# Designing an antibody against a DUF4142 domain-containing protein

The target is a DUF4142 domain-containing protein from Bacteroidota: MKKVSIVFLFFAGTTVFQACNDSSTTQDTATTSTDSTKMAPATTDTGMANNNMASTAPVSKESSEFVMKAASGGMMEVELGQMAQQKAKSQRVKDFASMLVTDHTNANNELKSLATANNVSVPTTMMTDHQKHVDMMKNKTGTDFDKAYISMMVADHKEDIEQYKKEANATSNDAFKGFAAKALPVLQKHMDSAQAIHNGKM

The starting antibody Fv, numbered sequentially along each chain, is: VH: QVQLQQPGAELVKPGASVKLSCKASGYNFDNVEINWVKQRPGQGLEWIGNVLLVVDATNYNEKFKNKATLTVDTSSSTAYMQLSSLTSDDSAFYYCVRERKGIFDYWGQGTLVTVSA VL: EIVMTQAAPSVPVTPGESVSISCRSSKSLKDEYYNALLNWFLQRPGQSPQLLIYRASSRFSGVPDRFSGSGSETAFTLRTSRVEAEDVGVYYCMQTLSTEGTFGSGTKLELK

Here is the predicted structure of the unmutated complex.
Amino acid sequence: MKKVSIVFLFFAGTTVFQACNDSSTTQDTATTSTDSTKMAPATTDTGMANNNMASTAPVSKESSEFVMKAASGGMMEVELGQMAQQKAKSQRVKDFASMLVTDHTNANNELKSLATANNVSVPTTMMTDHQKHVDMMKNKTGTDFDKAYISMMVADHKEDIEQYKKEANATSNDAFKGFAAKALPVLQKHMDSAQAIHNGKM
Amino acid sequence: QVQLQQPGAELVKPGASVKLSCKASGYNFDNVEINWVKQRPGQGLEWIGNVLLVVDATNYNEKFKNKATLTVDTSSSTAYMQLSSLTSDDSAFYYCVRERKGIFDYWGQGTLVTVSA
Amino acid sequence: EIVMTQAAPSVPVTPGESVSISCRSSKSLKDEYYNALLNWFLQRPGQSPQLLIYRASSRFSGVPDRFSGSGSETAFTLRTSRVEAEDVGVYYCMQTLSTEGTFGSGTKLELK
Repeated sequence: MKKVSIVFLFFAGTTVFQACNDSSTTQDTATTSTDSTKMAPATTDTGMANNNMASTAPVSKESSEFVMKAASGGMMEVELGQMAQQKAKSQRVKDFASMLVTDHTNANNELKSLATANNVSVPTTMMTDHQKHVDMMKNKTGTDFDKAYISMMVADHKEDIEQYKKEANATSNDAFKGFAAKALPVLQKHMDSAQAIHNGKM
Repeated sequence: QVQLQQPGAELVKPGASVKLSCKASGYNFDNVEINWVKQRPGQGLEWIGNVLLVVDATNYNEKFKNKATLTVDTSSSTAYMQLSSLTSDDSAFYYCVRERKGIFDYWGQGTLVTVSA
Repeated sequence: EIVMTQAAPSVPVTPGESVSISCRSSKSLKDEYYNALLNWFLQRPGQSPQLLIYRASSRFSGVPDRFSGSGSETAFTLRTSRVEAEDVGVYYCMQTLSTEGTFGSGTKLELK
């Protein structure tokens, strides 16, 4: 079984200056577009100034892998949450699932927008192991479904929090670092809620 | 650090059932699968089925779905396979193996089941 | 079902020689997230299988760097350079793209 990943957030640190400049061109207000030429005119903005860095920083291999795993996990959590809205026996579990569907749908859309703006490919299908987990849950019913869903969500969010902490503390300074940092409180809330249901509290 | 511990051998009579155990240790509770694999002496490997430990969910190879029953005790991290209606064709090594993200990384030592009248 | 084919049932080698073992799948094992969902195992005499290579080309922890894997989609190769006596055994490929994982028939590495 593969590591369970992950999830989402809305983003907040992704105010992109002047367009995501990985593709850099349009609002080169700064005139960068024209000049590489001479410079003392040297208004070469070495365009690499800090106001460009947040929007033009190259996306690291690690951040690209984070995006891939986060997208897959978000697809799984939305699909499992929708399944739980239909199949769960406990209303408390159904309410939890509805929260996850809402939060992860929003986060999936935000991640896709951020990835597109930074020329990072987002997969359209979930990882094979995530799809296998979804398929396995289809065979559970009743109280067994509720216990299995909550157990999976606790384990999944523990792993997510680790992965998101790693991305939030990455040495690269790209848009996904901020996205991960803003997500952590939401993931913690989800895990605390799942854990409370697991323990029979709430 | 992950270990999968299996009994070394089981001697059983035709028509009986046997329940094989596979105790996982290493305390890394995450979404891993335990797979079961059959190997007749001197022959190749054949996948029987798997269980997702955290949720006790199973898949079976069609060839074994009327022979094997896979279960798990999540509190002890122990996976079980029960083989029913044993015949001499069931005499084999049976391995449990951990899977993470399509990686079959840790194998038990295997249990040799011998079906003998 | 994805059929895994190891055409050579055995490969004789001289100690110190390099050797390659082939595996083919009936269907692409390419994964959107990883190179290919293919494992290579070595089963030494009297032992359980042990993982050598995962995802077609990644060496598992503790495996000597004389082992390498290559290939993509449907054709895969395990290579070991400078063969040692401890490398004797049966080598299996296995796909894990589908829920029902399937193994190749094995290729026995024998010293001449």

Every structure and binding effect described here comes from computational prediction rather than measurement.

## The first and second heavy-chain loops

What does heavy A57->S do? Predicted affinity is about the same, so the starting design remains the baseline. In CDR-H2, serine rests against target M136 just as alanine does. Heavy D56 loses its backbone hydrogen bond to target K140, and heavy N59 leaves M136, at no apparent net cost.

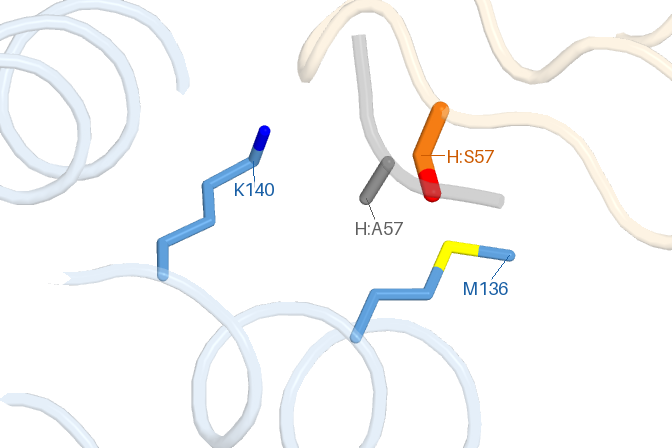
Heavy A57->S near target M136 and K140, with the old side chain gray, the new one orange and target residues blue. Dashes in these pictures mark polar contacts in a single prediction; the description keeps to bonds found in a majority of the models.

How about heavy N31->H + V55->I? Predicted affinity is higher, and this variant becomes the baseline. The antibody repositions, and in CDR-H1 the histidine keeps asparagine's contact with target H133 while reaching A155 and hydrogen bonding to D156. Isoleucine retains valine's packing on target A148 and M152 and its backbone bond to K140, and adds M137. The polar partner and the fuller hydrophobic fit could each help.

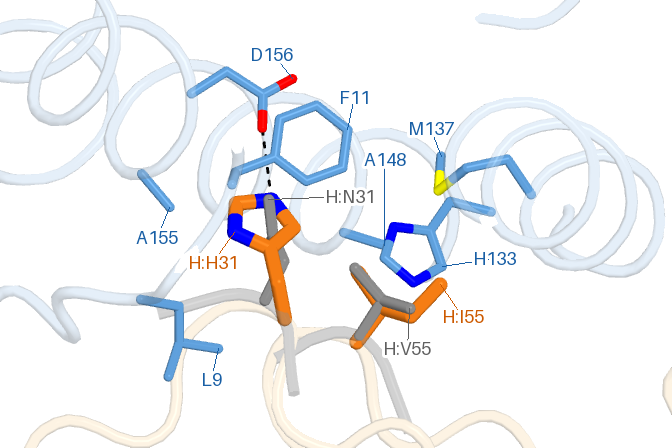
Heavy N31->H + V55->I, with target residues including H133, M137, A148, A155 and D156.

## Light Y33 and the edges of the interface

What happens with heavy V32->I + light Y33->N? Predicted affinity is far lower, and the variant cannot be placed on the target with confidence. In the baseline, heavy V32 makes no lasting contact. Light Y33, in CDR-L1, lies against target M68, S72, P123, M126 and M127 and hydrogen bonds to the T125 backbone. Small, polar asparagine probably cannot cover that greasy surface, though without a reliable structure the cause is uncertain.

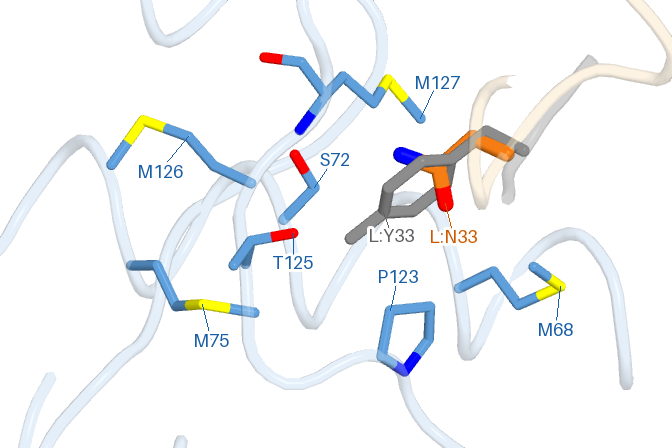
Light Y33->N laid onto the baseline pose, near target M68, S72, M75, P123, T125, M126 and M127.

Does heavy D30->E matter? Predicted affinity hardly moves, and the baseline stays. Aspartate touches target A155, whereas the longer glutamate finds no stable partner in a shifted pose. That CDR-H1 contact seems dispensable.

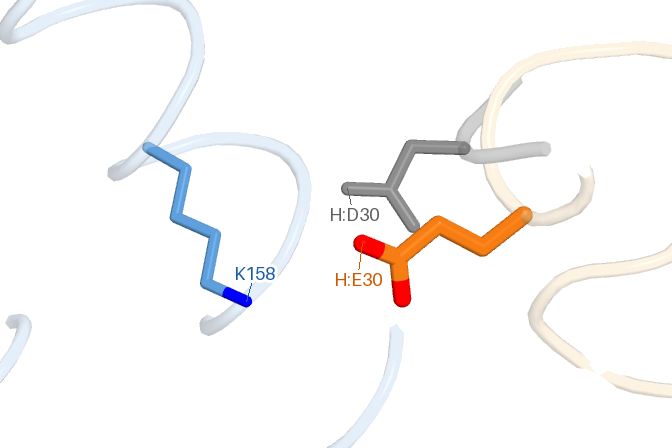
Heavy D30->E near target K158, with the baseline laid onto the new pose.

And heavy F29->Y + R100->S? The pair leaves predicted affinity essentially unchanged and is not kept. Neither position, in CDR-H1 and CDR-H3 respectively, engages the target consistently before or after, which may explain the tolerance.

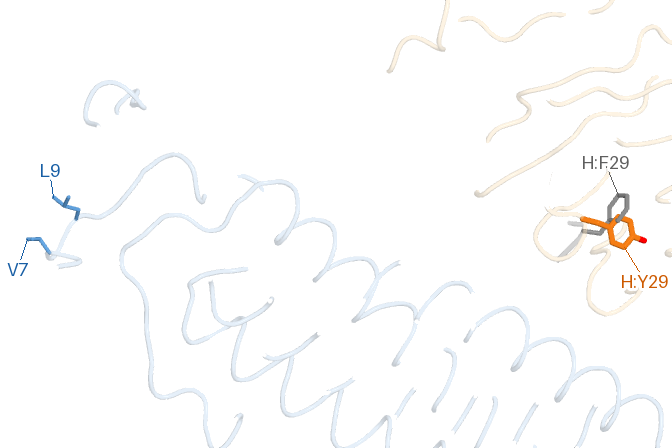
Heavy F29->Y near target V7 and L9.

What comes of heavy R100->K + light Y33->E? This variant has far lower predicted affinity. Heavy position 100 stays out of steady contact. As the pose changes, glutamate touches only target K69 and M127, giving up most of tyrosine's packing and its bond to T125. A carboxylate is likely a poor match for this methionine-rich patch.

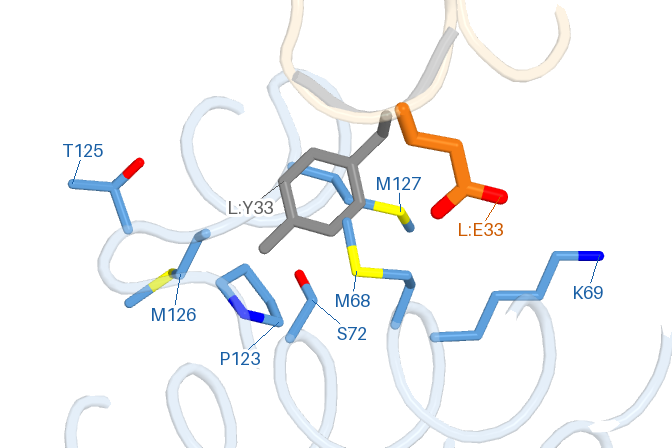
Light Y33->E with target M68, K69, S72, P123, T125, M126 and M127.

Where does heavy F29->L + T58->S land? Predicted affinity is level with the baseline, which stands. Although the antibody shifts, position 29 still has no regular partner, and serine, like threonine, only grazes target M136 from CDR-H2.

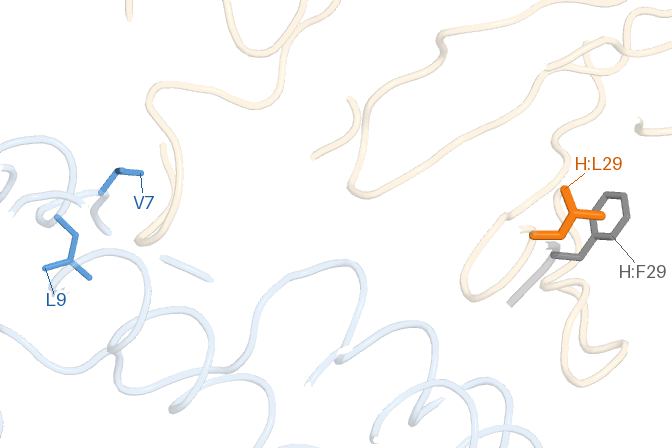
Heavy F29->L near target V7 and L9.

## CDR-H2 and the methionine patches

What is the effect of heavy L52->I + V54->P? Predicted affinity is lower. In the altered pose, isoleucine keeps leucine's contact with target M136 but loses H133, while proline adds M152 to valine's contact with S151. Neighboring heavy I55 trades target M137 and A148 for H133. Branching nearer the backbone and a rigid proline may reshape the loop unfavorably.

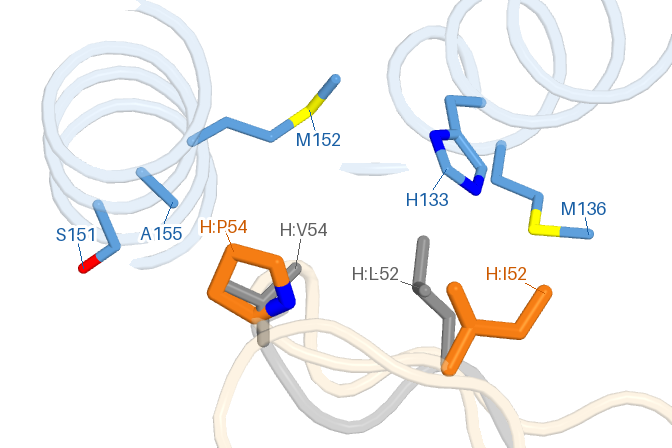
Heavy L52->I + V54->P with target H133, M136, S151, M152 and A155.

How does heavy R98->W + light Y33->L fare? It also gives lower predicted affinity. Heavy position 98, in CDR-H3, makes no sustained contact either way. Leucine touches target M68, K69 and M127 but lacks tyrosine's reach to S72, P123, M126 and the T125 backbone. Light E32 moves from target P123 toward M127 and T128, and heavy E33 loses a hydrogen bond to target H133. Hydrophobicity alone may not replace the tyrosine, though the heavy edit could contribute.

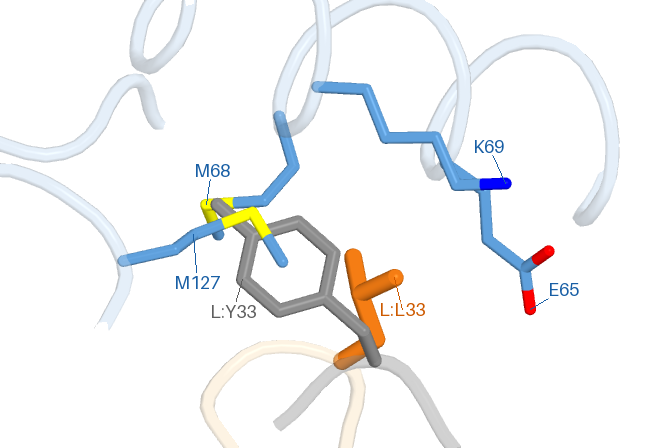
Light Y33->L near target E65, M68, K69 and M127, with the baseline laid onto the new pose.

What about heavy L52->W + D56->W? Predicted affinity comes out lower. Tryptophan 52 adds target K132 to H133 and M136. Tryptophan 56 lies against target K147 and S151, and that position's backbone bond to K140 disappears. The shifted pose gains contacts elsewhere too, so the contacts alone do not explain the drop.

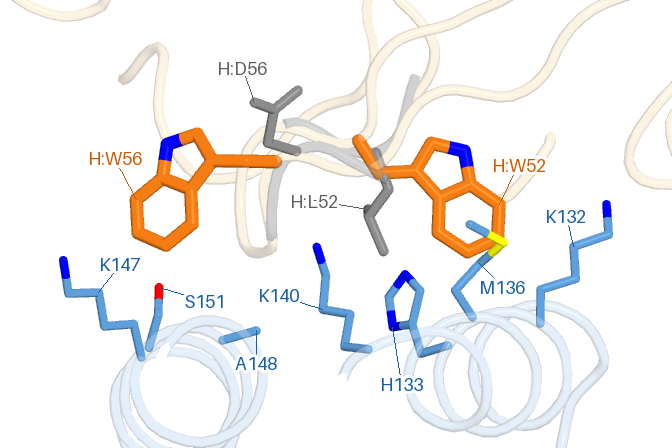
Heavy L52->W + D56->W with target K132, H133, M136, K140, K147, A148 and S151.

What does heavy L52->F do alone? Predicted affinity is higher, making this the new baseline. Phenylalanine keeps target H133 and M136 and extends to M152, while the adjusted pose brings heavy V54 against target A155. A flat, nonpolar ring appears to fit well between the histidine and the methionines.

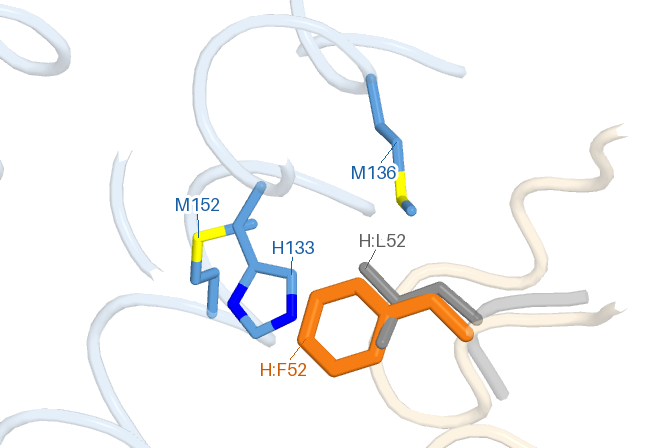
Heavy L52->F with target H133, M136 and M152.

How does heavy V54->F compare? Here predicted affinity is far lower. Valine nestles against target S151, M152 and A155, but phenylalanine merely brushes S151. The pose moves, heavy H31 and E33 lose hydrogen bonds to target E159 and H133 respectively, and heavy I55 leaves M137. The ring is probably too bulky for this spot.

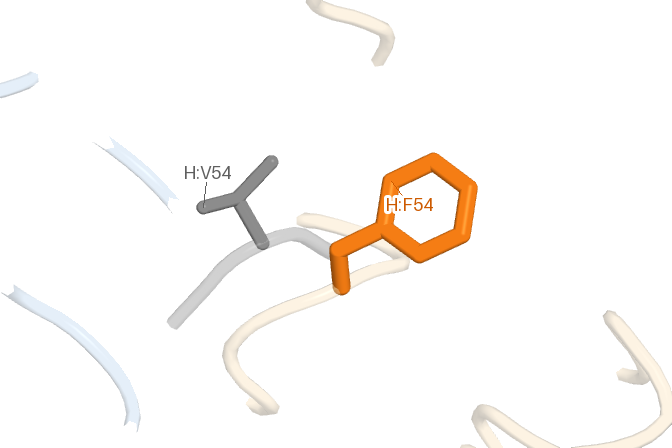
Heavy V54->F, with the baseline laid onto the new pose and no target residue close enough to draw.

What follows from heavy I55->P + D56->I? Predicted affinity is far lower, with no trustworthy bound structure. In the baseline, I55 packs against target M137, A148 and M152, and both edited residues bond to K140 through their backbones. Proline could distort this arrangement, but that is conjecture, and the edits cannot be separated.

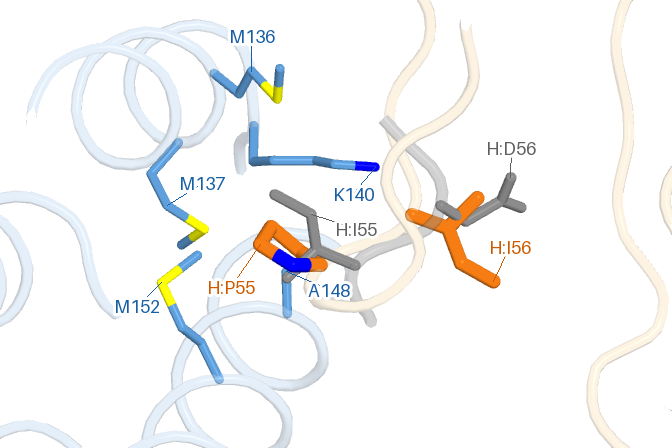
Heavy I55->P + D56->I laid onto the baseline pose, near target M136, M137, K140, A148 and M152.

## CDR-H3, CDR-L1 and heavy position 52

What does heavy G102->D + light E32->D bring? The variant has higher predicted affinity and takes over as the baseline. Glycine offers no steady contact from CDR-H3. In the shifted pose, its replacement forms a salt bridge with target K132 and hydrogen bonds to the D129 backbone, despite sitting near D129's negative charge. Light D32 preserves glutamate's packing on target P123 and bond to T125. The new heavy-chain contacts are the likelier cause, though neither edit is tested alone.

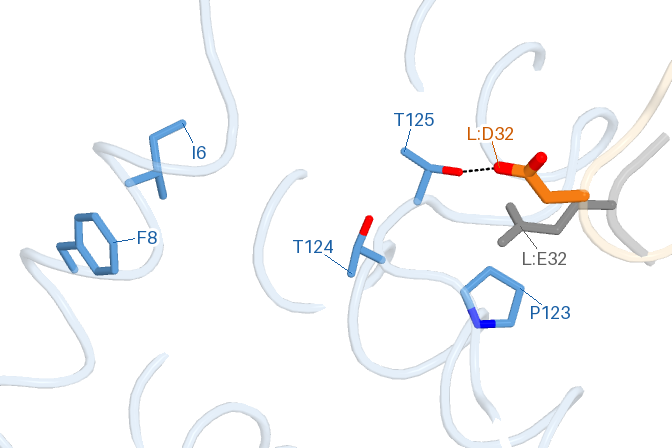
Light E32->D with target residues including P123, T124 and T125.

How does heavy F52->Y + D56->M turn out? Predicted affinity is lower. The antibody shifts, and tyrosine hydrogen bonds to target H133 and keeps M136 but loses M152. Methionine 56 finds no lasting contact, forfeiting the backbone bond to target K140. The added hydrogen bond seems not to offset these losses.

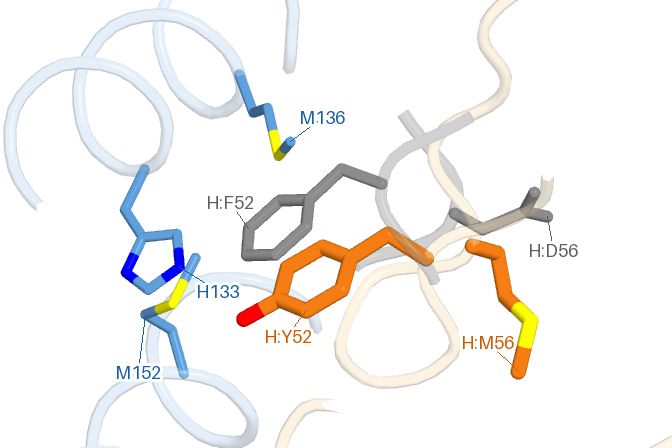
Heavy F52->Y + D56->M with target H133, M136 and M152.

And heavy F52->K + R100->K? This pair yields lower predicted affinity. Lysine 52 retains the contacts with target H133, M136 and M152 and adds a hydrogen bond to H133, but placing a charge among methionines is probably costly. Position 100 loses its faint contact with target E159. Heavy K101 also loses its salt bridge to target D129, whose negative charge now lies near heavy E33.

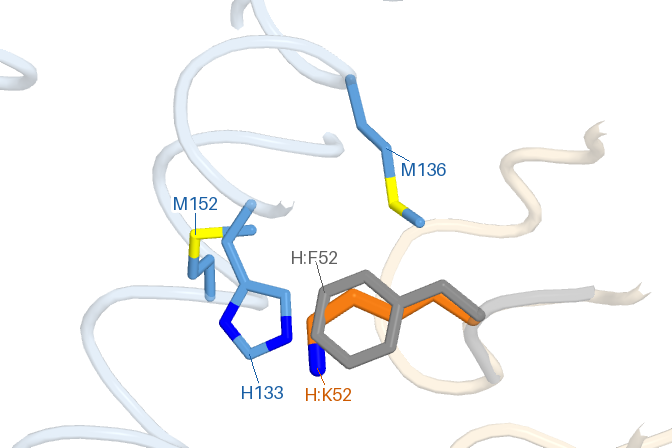
Heavy F52->K with target H133, M136 and M152.

## What the predictions favor

The best design carries heavy N31->H + L52->F + V55->I + G102->D + light E32->D, and its predicted affinity is far higher than the starting design's.

Its sequence is: VH: QVQLQQPGAELVKPGASVKLSCKASGYNFDHVEINWVKQRPGQGLEWIGNVFLVIDATNYNEKFKNKATLTVDTSSSTAYMQLSSLTSDDSAFYYCVRERKDIFDYWGQGTLVTVSA VL: EIVMTQAAPSVPVTPGESVSISCRSSKSLKDDYYNALLNWFLQRPGQSPQLLIYRASSRFSGVPDRFSGSGSETAFTLRTSRVEAEDVGVYYCMQTLSTEGTFGSGTKLELK

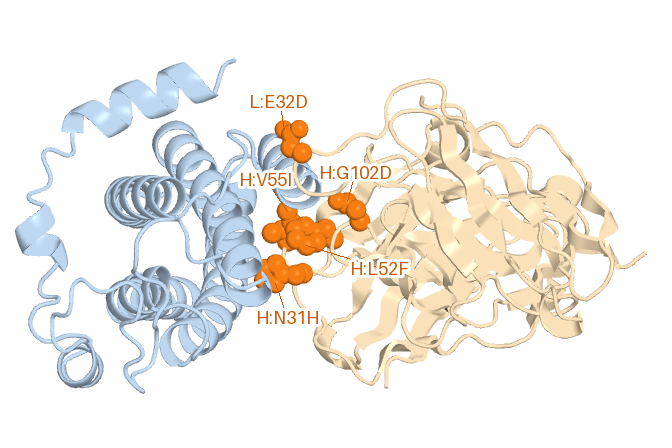
The final complex, with the target pale blue, the antibody pale orange and side chains that differ from the start as orange spheres.

The predictions favor nonpolar side chains on the target's methionine-rich surfaces. In CDR-H2, that means phenylalanine at heavy 52 against target H133, M136 and M152, compact valine at 54, and isoleucine at 55 reaching M137 and A148. At light 33 they favor tyrosine, which spans target M68 to M127 and bonds to the T125 backbone.

Polar partners surround this packing. Heavy H31 bonds to target D156 and E159, heavy E33 to H133, and light D32 to T125. Heavy K101 pairs with target D129 and E159, and heavy D102 with K132.

The modelled results argue most directly against a bulky ring at heavy 54. Paired edits also caution against replacing light Y33 or heavy D56, putting proline at heavy 54 or 55, or making heavy 52 polar. The changes tried at heavy 29, 30, 57 and 58 make little predicted difference.